The binder covered a patch of helices and adjoining loops on a helix-turn-helix domain-containing protein from Agathobaculum. On this surface an arginine lay beside a hydrophobic isoleucine and phenylalanine, with polar side chains and exposed backbone around them.

Target sequence: MKTIKKYREARGIKQVDLAAQFGVAQPTVVKWESEGGYPPSRVMPDLAAFLGCTIDDLYADEPEKEVS

Starting binder, a nanobody of 116 residues: QLQLVESGGGLVQAGGSMRLSCAASGTIRINAMGWHRQAPGKQRELVAKIIMKLKTYDDSVKGRFTISRDNTKNTVYLQMNSLKVEDTAVYYCAAETYGYTPKTYWGQGTQVTVSS

Predicted complex (target, then binder):
Amino acid sequence: MKTIKKYREARGIKQVDLAAQFGVAQPTVVKWESEGGYPPSRVMPDLAAFLGCTIDDLYADEPEKEVS
Amino acid sequence: QLQLVESGGGLVQAGGSMRLSCAASGTIRINAMGWHRQAPGKQRELVAKIIMKLKTYDDSVKGRFTISRDNTKNTVYLQMNSLKVEDTAVYYCAAETYGYTPKTYWGQGTQVTVSS
């Protein structure tokens, strides 16, 4: 999900800090941010909240547009 | 709207402790909260910021200051220990909104004065 990287970078959050927040290794975050990568579905609500966006924002196909 | 109200500032002797509080009210969803400070003749600078479990501190306050947040009260706290005269400043609460381009809202500031 490239949108994870989009929102993470917009907040100035490092991959290691995102990994620590969810108790995972940094390579796991790299996979989540990759094309066709997905975090576990149970993580999605807290991930959206951490990044300051909605679950729908994370599933958006156009990561450069904001969902209003 | 979003309103931030700081409390807990004042005068304290060097080596002492003080706790700042900032309560947020309004309809805008908040992602991050934090504290900045501005000493006389200086620029406003980040002191501490909290997003869920992620806490970020300026190097000058690490080990002495602790940020925490009570999401049920939408309130952020700054516990300041081992205070130094150079910690004297106006302390501002800050809140960052949701969205790709988050906006920052500021409190009115509270004076913290550390006397030797």
């Amino acid at each position: 999900m490239k949108t994870i990287k989009k929102y993470r970078e917009a907040r100035g959050i490092k991959q290691v800090d995102l990994a620590a927040q969810f108790g995972v290794a940094q390579p796991t975050v790299v996979k989540w941010e990759s094309e066709g990568g997905y975090p576990p579905s149970r993580v999605m609500p807290d991930l959206a909240a951490f990044l300051g966006c909605t679950i729908d924002d994370l599933y958006a196909d156009e990561p450069e547009k904001e969902v209003s | 709207q979003l309103q931030l109200v700081e409390s807990g500032g004042g005068l304290v002797q060097a080596g002492g402790s003080m706790r700042l509080s900032c309560a947020a009210s309004g309809t805008i969803r908040i992602n991050a909260m934090g504290w900045h400070r501005q000493a006389p003749g200086k620029q406003r600078e980040l002191v501490a910021k909290i997003i869920m479990k992620l806490k970020t501190y300026d190097d000058s306050v690490k080990g002495r200051f602790t940020i925490s947040r009570d999401n049920t009260k939408n309130t952020v706290y700054l516990q300041m220990n081992s205070l130094k005269v150079e910690d004297t400043a106006v302390y501002y609460c800050a809140a960052e909104t949701y969205g790709y381009t988050p906006k920052t809202y500021w409190g009115q500031g509270t004076q913290v004065t550390v006397s030797s």

All structures and binding outcomes described here were computed, and none was measured in an assay. Residues are numbered sequentially along each chain, without an antibody scheme. Each trial was made on the incumbent, the best design at that point.

Trial 1 made Y100->F in CDR3, and predicted interaction with the target was essentially unaffected. Either ring lay against target K6, Y7 and A10, which suggested that the hydroxyl added little. The starting design remained the incumbent.

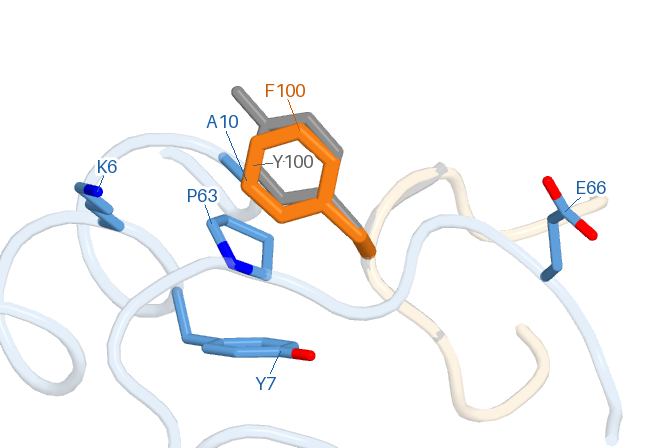
Y100->F near target K6, Y7 and A10, with the old side chain gray, the new one orange and target residues blue. Each close-up shows one of several predicted models, with close polar atoms joined by dashes; the description keeps to bonds found in a majority of the models.

Trial 2 made L54->I in CDR2, and predicted affinity was compromised. Leucine had rested on target D17 and F50 while its backbone hydrogen-bonded to target Q21. The variant could not be placed reliably, so a poor fit of the beta-branched isoleucine is only a guess.

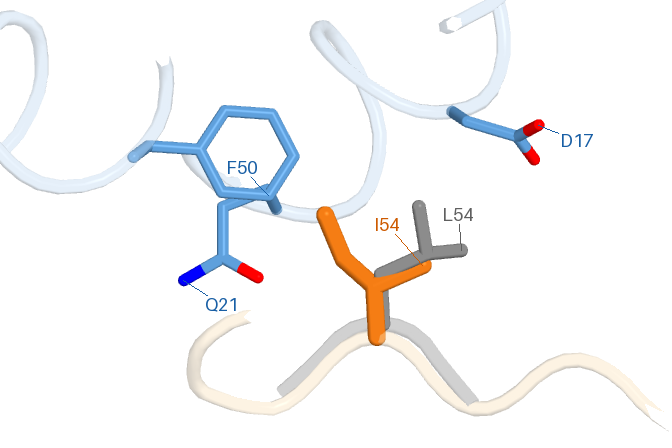
L54->I laid onto the earlier design's pose, with target D17, Q21 and F50.

Trial 3 combined L54->Y with Y100->H, and the binder was predicted to be inferior to the incumbent. No dependable binding mode emerged to show what became of the contacts at either site. A bulkier residue beside target F50 or a more polar ring beside target Y7 could have been responsible.

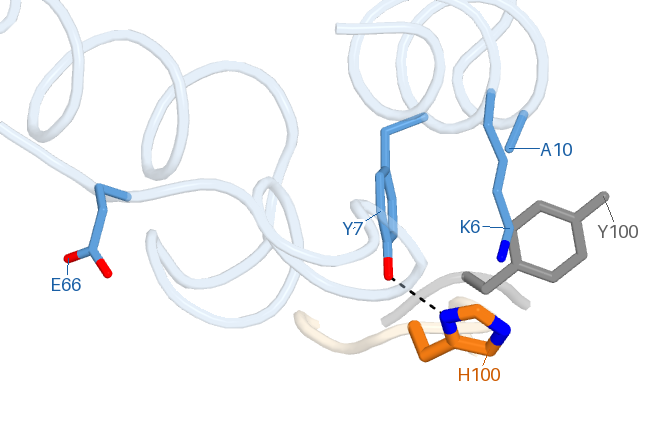
Y100->H with target K6, Y7, A10 and E66.

Under trial 4's CDR3 replacements, T97->Y and T101->E, modelled interaction was disfavoured. T97 had hydrogen-bonded to target R11 through its backbone, while T101 had no consistent partner on the target. The variant's placement was uncertain, leaving the loss unexplained and attributable to neither replacement alone.

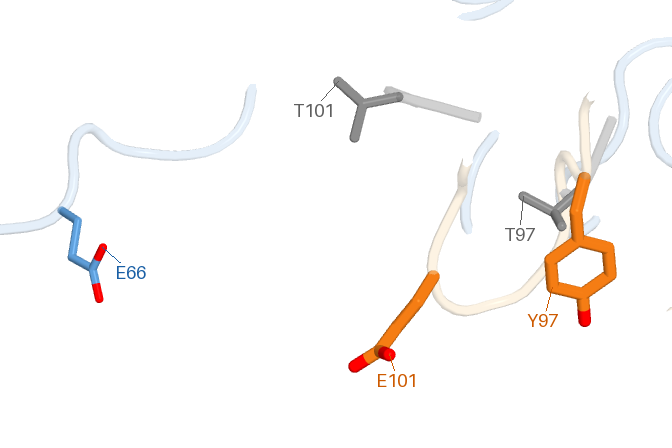
T97->Y and T101->E with target E66.

Trial 5 made K49->R in CDR2, and predicted affinity improved. Lysine had only grazed target R11, whereas arginine hydrogen-bonded to its backbone, and binder L54 gained a contact with target I13. With the charge unchanged, the benefit probably came from the reach and hydrogen-bonding geometry of the guanidinium group. This design became the incumbent.

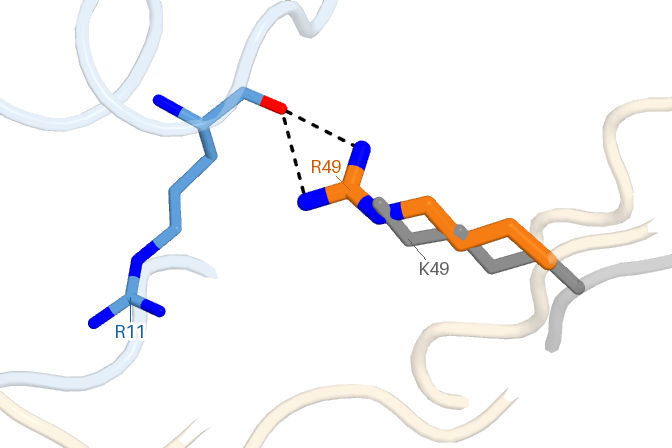
K49->R with target R11.

Trial 6 made N31->A in CDR1, leaving the binder on par with the incumbent in predicted binding. Asparagine had hydrogen-bonded to target R11 and the backbone of target A49 and F50, while alanine merely brushed target R11 and G52. In exchange, binder I51 settled against target R11 and binder E96 formed a salt bridge with it, although the like charge of binder R49 also came close. Gains and losses apparently cancelled, and the replacement was not adopted.

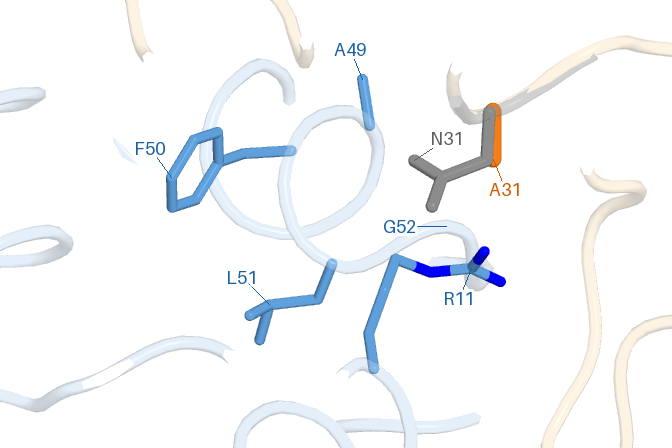
N31->A with target R11, A49, F50 and G52.

Under R49->W in trial 7, modelled interaction was strongly disfavoured. Arginine had bonded to the backbone of target R11, and the variant had no reliable placement. A bulky, rigid indole probably could not substitute for that long, flexible donor.

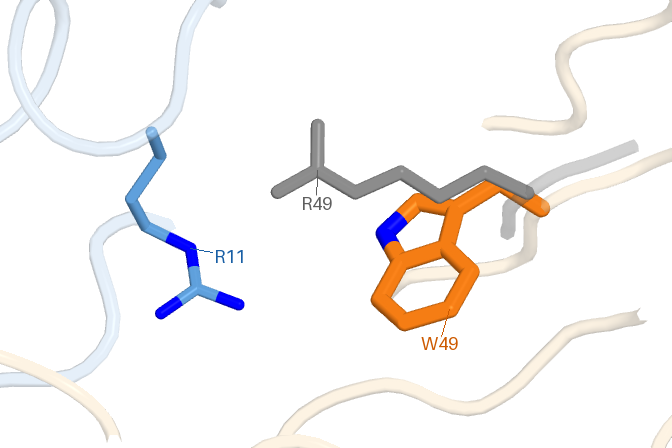
R49->W with target R11.

Trial 8 made Y98->Q in CDR3, and predicted affinity fell. Tyrosine had covered target G52 and C53, but glutamine kept only the glycine contact. A broad, flat ring seemed better suited to this target loop than a narrow polar side chain.

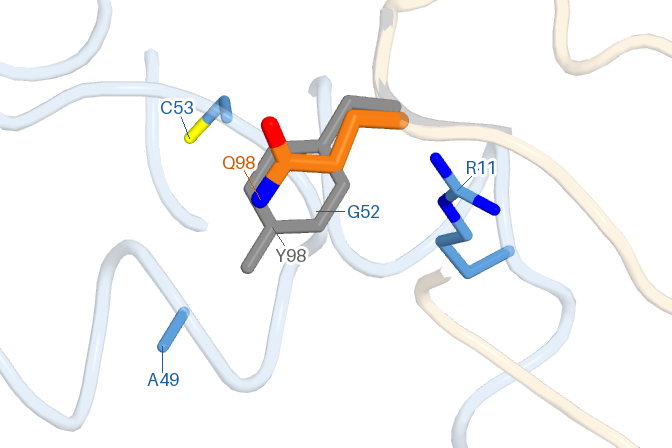
Y98->Q with target R11, A49, G52 and C53.

Trial 9 paired N31->A with P102->V in CDR3, giving a binder predicted to be superior to the incumbent. The asparagine's hydrogen bonds disappeared, as did the contact between binder L54 and target I13. However, binder A31 and I51 both pressed against target R11, and binder E96 formed a salt bridge with it. Valine touched that arginine as proline had. Since N31->A alone had been neutral, the gain appeared to need valine, by itself or with alanine, perhaps because removing proline let the loop adjust. Both replacements were carried forward.

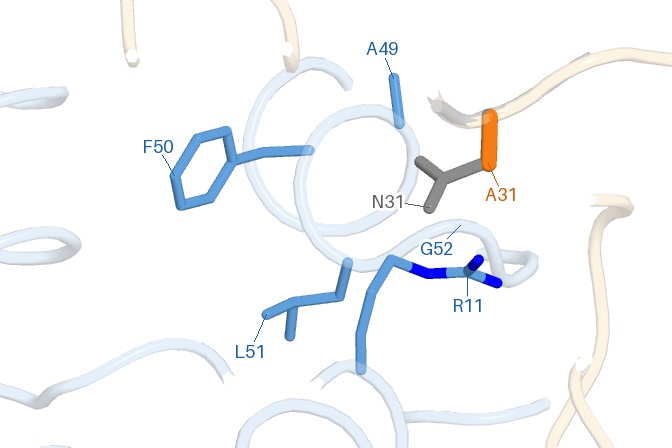
N31->A with target R11, A49, F50 and G52.

Under T97->G in trial 10, modelled interaction was favoured. This CDR3 position kept its backbone hydrogen bond to target R11, so the contacts did not explain the gain. Glycine may have eased the backbone conformation needed there. The replacement joined the incumbent.

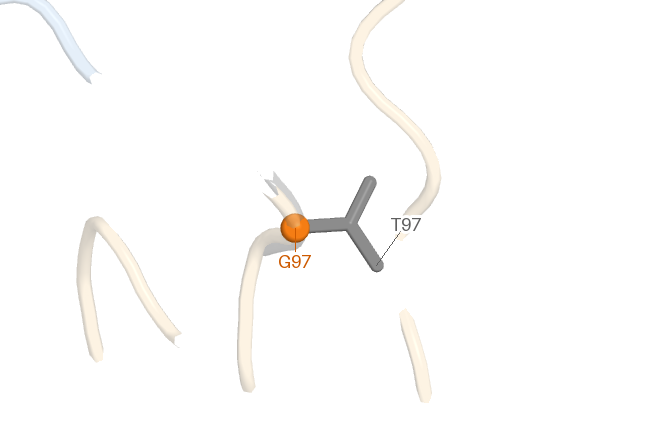
T97->G, with no target residue close enough to be drawn.

Trial 11 made I51->Y in CDR2, and predicted affinity was severely compromised. Isoleucine had nestled among target R11, I13 and F50. The variant gave no trustworthy complex, plausibly because that largely nonpolar site could not accommodate a long ring with a polar tip.

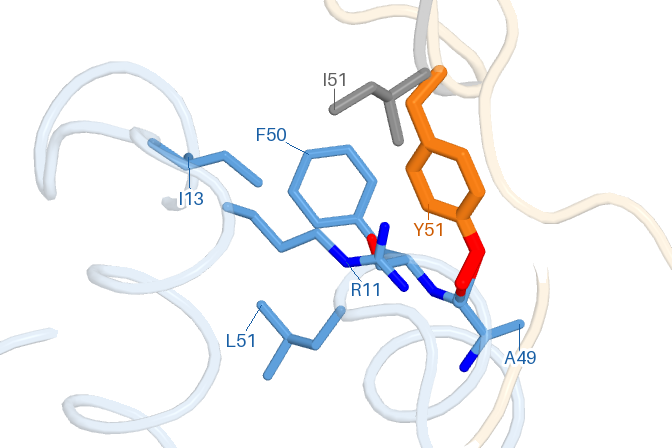
I51->Y with target R11, I13 and F50.

Trial 12 restored two starting residues through A31->N and V102->P, and the binder was predicted to be inferior to the incumbent. Asparagine recovered its hydrogen bonds, proline still touched target R11, and binder L54 regained target I13. Meanwhile, binder I51 lost contact with target R11, and binder M52 with target D46. As in trial 9, the packing that came with alanine and valine seemed to outweigh the asparagine's bonds.

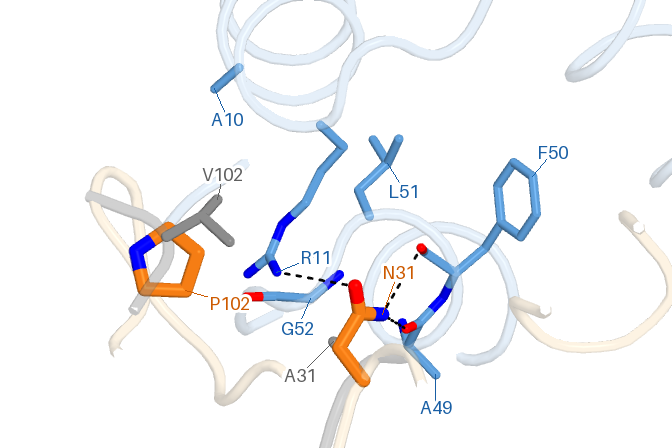
A31->N and V102->P with target A10, R11, A49, F50 and G52.

Under I51->R and G97->A in trial 13, modelled interaction was strongly disfavoured. Arginine kept the isoleucine's neighbours and added a hydrogen bond to the backbone of target F50, but it brought a positive charge close to target R11. Binder position 97 and R49 both lost their hydrogen bonds to that target arginine. Repulsion and reduced loop freedom were both plausible causes, and the trial did not separate them.

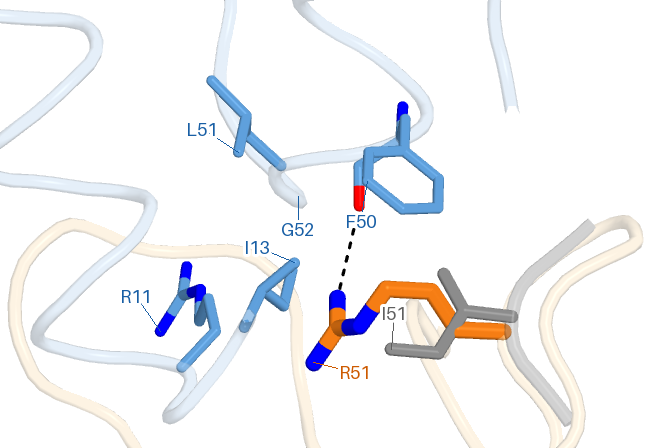
I51->R with target R11, I13 and F50.

Trial 14 made G99->Q in CDR3, and predicted affinity dropped sharply. The glycine backbone had hydrogen-bonded to both target R11 and the backbone of target G52, and glutamine kept only the second bond. Binder R49 moved near the like charge of target R11, and binder M52 left target D46. A new contact between binder Y98 and target A49 did not compensate. Adding a side chain had probably displaced the loop.

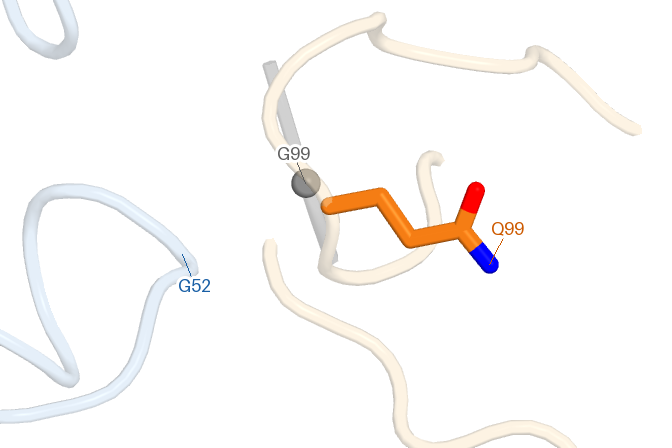
G99->Q with target G52.

Trial 15 combined R49->Q with I51->F in CDR2, making the binder far inferior to the incumbent in predicted binding. Its position on the target could not be established. Glutamine may have been too short to reach the backbone of target R11, or phenylalanine too large beside target I13 and F50, but neither was tested alone.

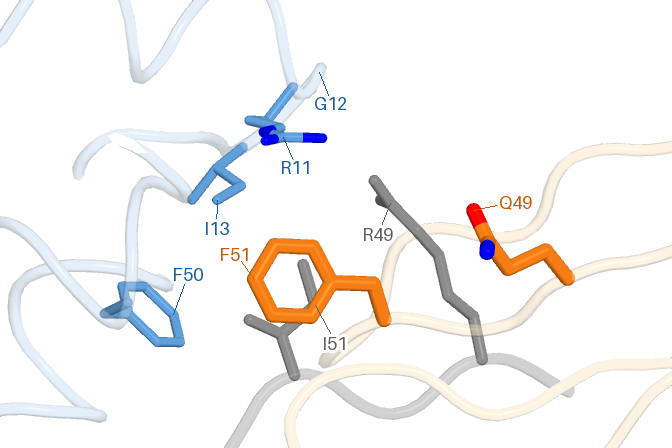
R49->Q and I51->F with target R11, G12, I13 and F50.

Under Y100->M in trial 16, modelled interaction was about unchanged. Methionine lay against target K6 and Y7 but gave up target A10, suggesting that a nonpolar chain could serve here without a ring. The incumbent kept its tyrosine.

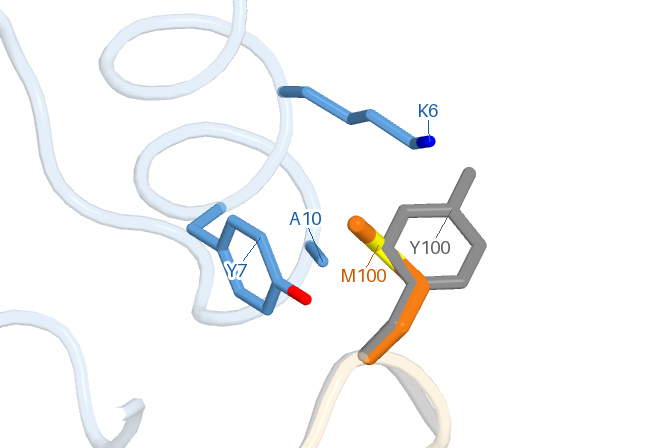
Y100->M with target K6, Y7 and A10.

Trial 17 made G99->S, and predicted affinity was severely compromised. Both backbone hydrogen bonds were lost, leaving only glancing contact with target R11 and G52. Since even a small side chain was costly, the position probably needed glycine's lack of bulk or its unusual backbone angles.

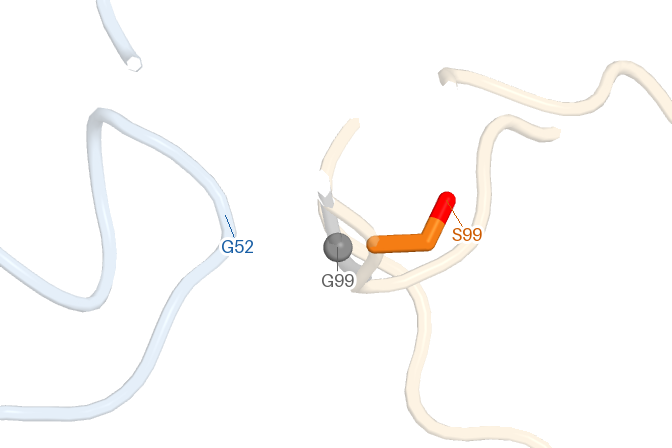
G99->S with target G52.

The best design was the incumbent from trial 10, which carried N31->A, K49->R, T97->G and P102->V and was predicted to bind far better than the starting nanobody.

Final sequence: QLQLVESGGGLVQAGGSMRLSCAASGTIRIAAMGWHRQAPGKQRELVARIIMKLKTYDDSVKGRFTISRDNTKNTVYLQMNSLKVEDTAVYYCAAEGYGYTVKTYWGQGTQVTVSS

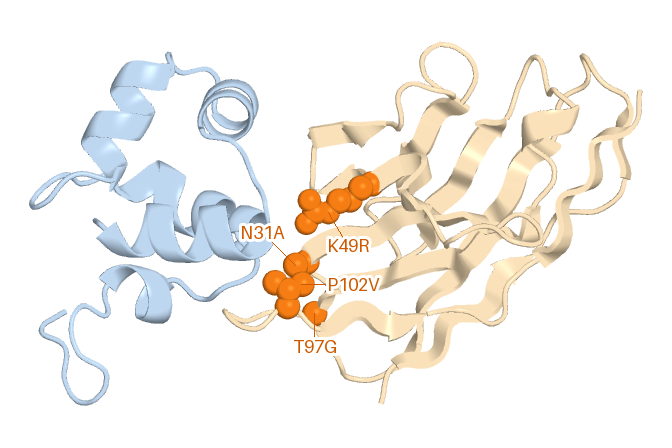
The final complex, with the target pale blue, the binder pale orange and side chains that differ from the start as orange spheres.

The predictions favoured a binder that surrounded target R11. In the confidently modelled final interface, binder A31, I51 and V102 packed around it, E96 paired with its charge, the backbones of G97 and G99 hydrogen-bonded to it, and R49 reached its backbone. Alongside, the hydrophobic binder residues I51, M52 and L54 covered target F50, and the backbones of binder K53 and L54 held target Q21.

On the binder, the preferred side chains were arginine at 49, isoleucine at 51, leucine at 54, tyrosine at 98, glycine at 97 and 99, and alanine at 31 together with valine at 102. Position 100 accepted tyrosine, phenylalanine or methionine about equally. The predictions weighed most heavily against a side chain at 99, tryptophan at 49 and tyrosine at 51, and less heavily against isoleucine at 54 and glutamine at 98. Phenylalanine and arginine at 51 also looked worth avoiding, although each was tried only alongside another replacement.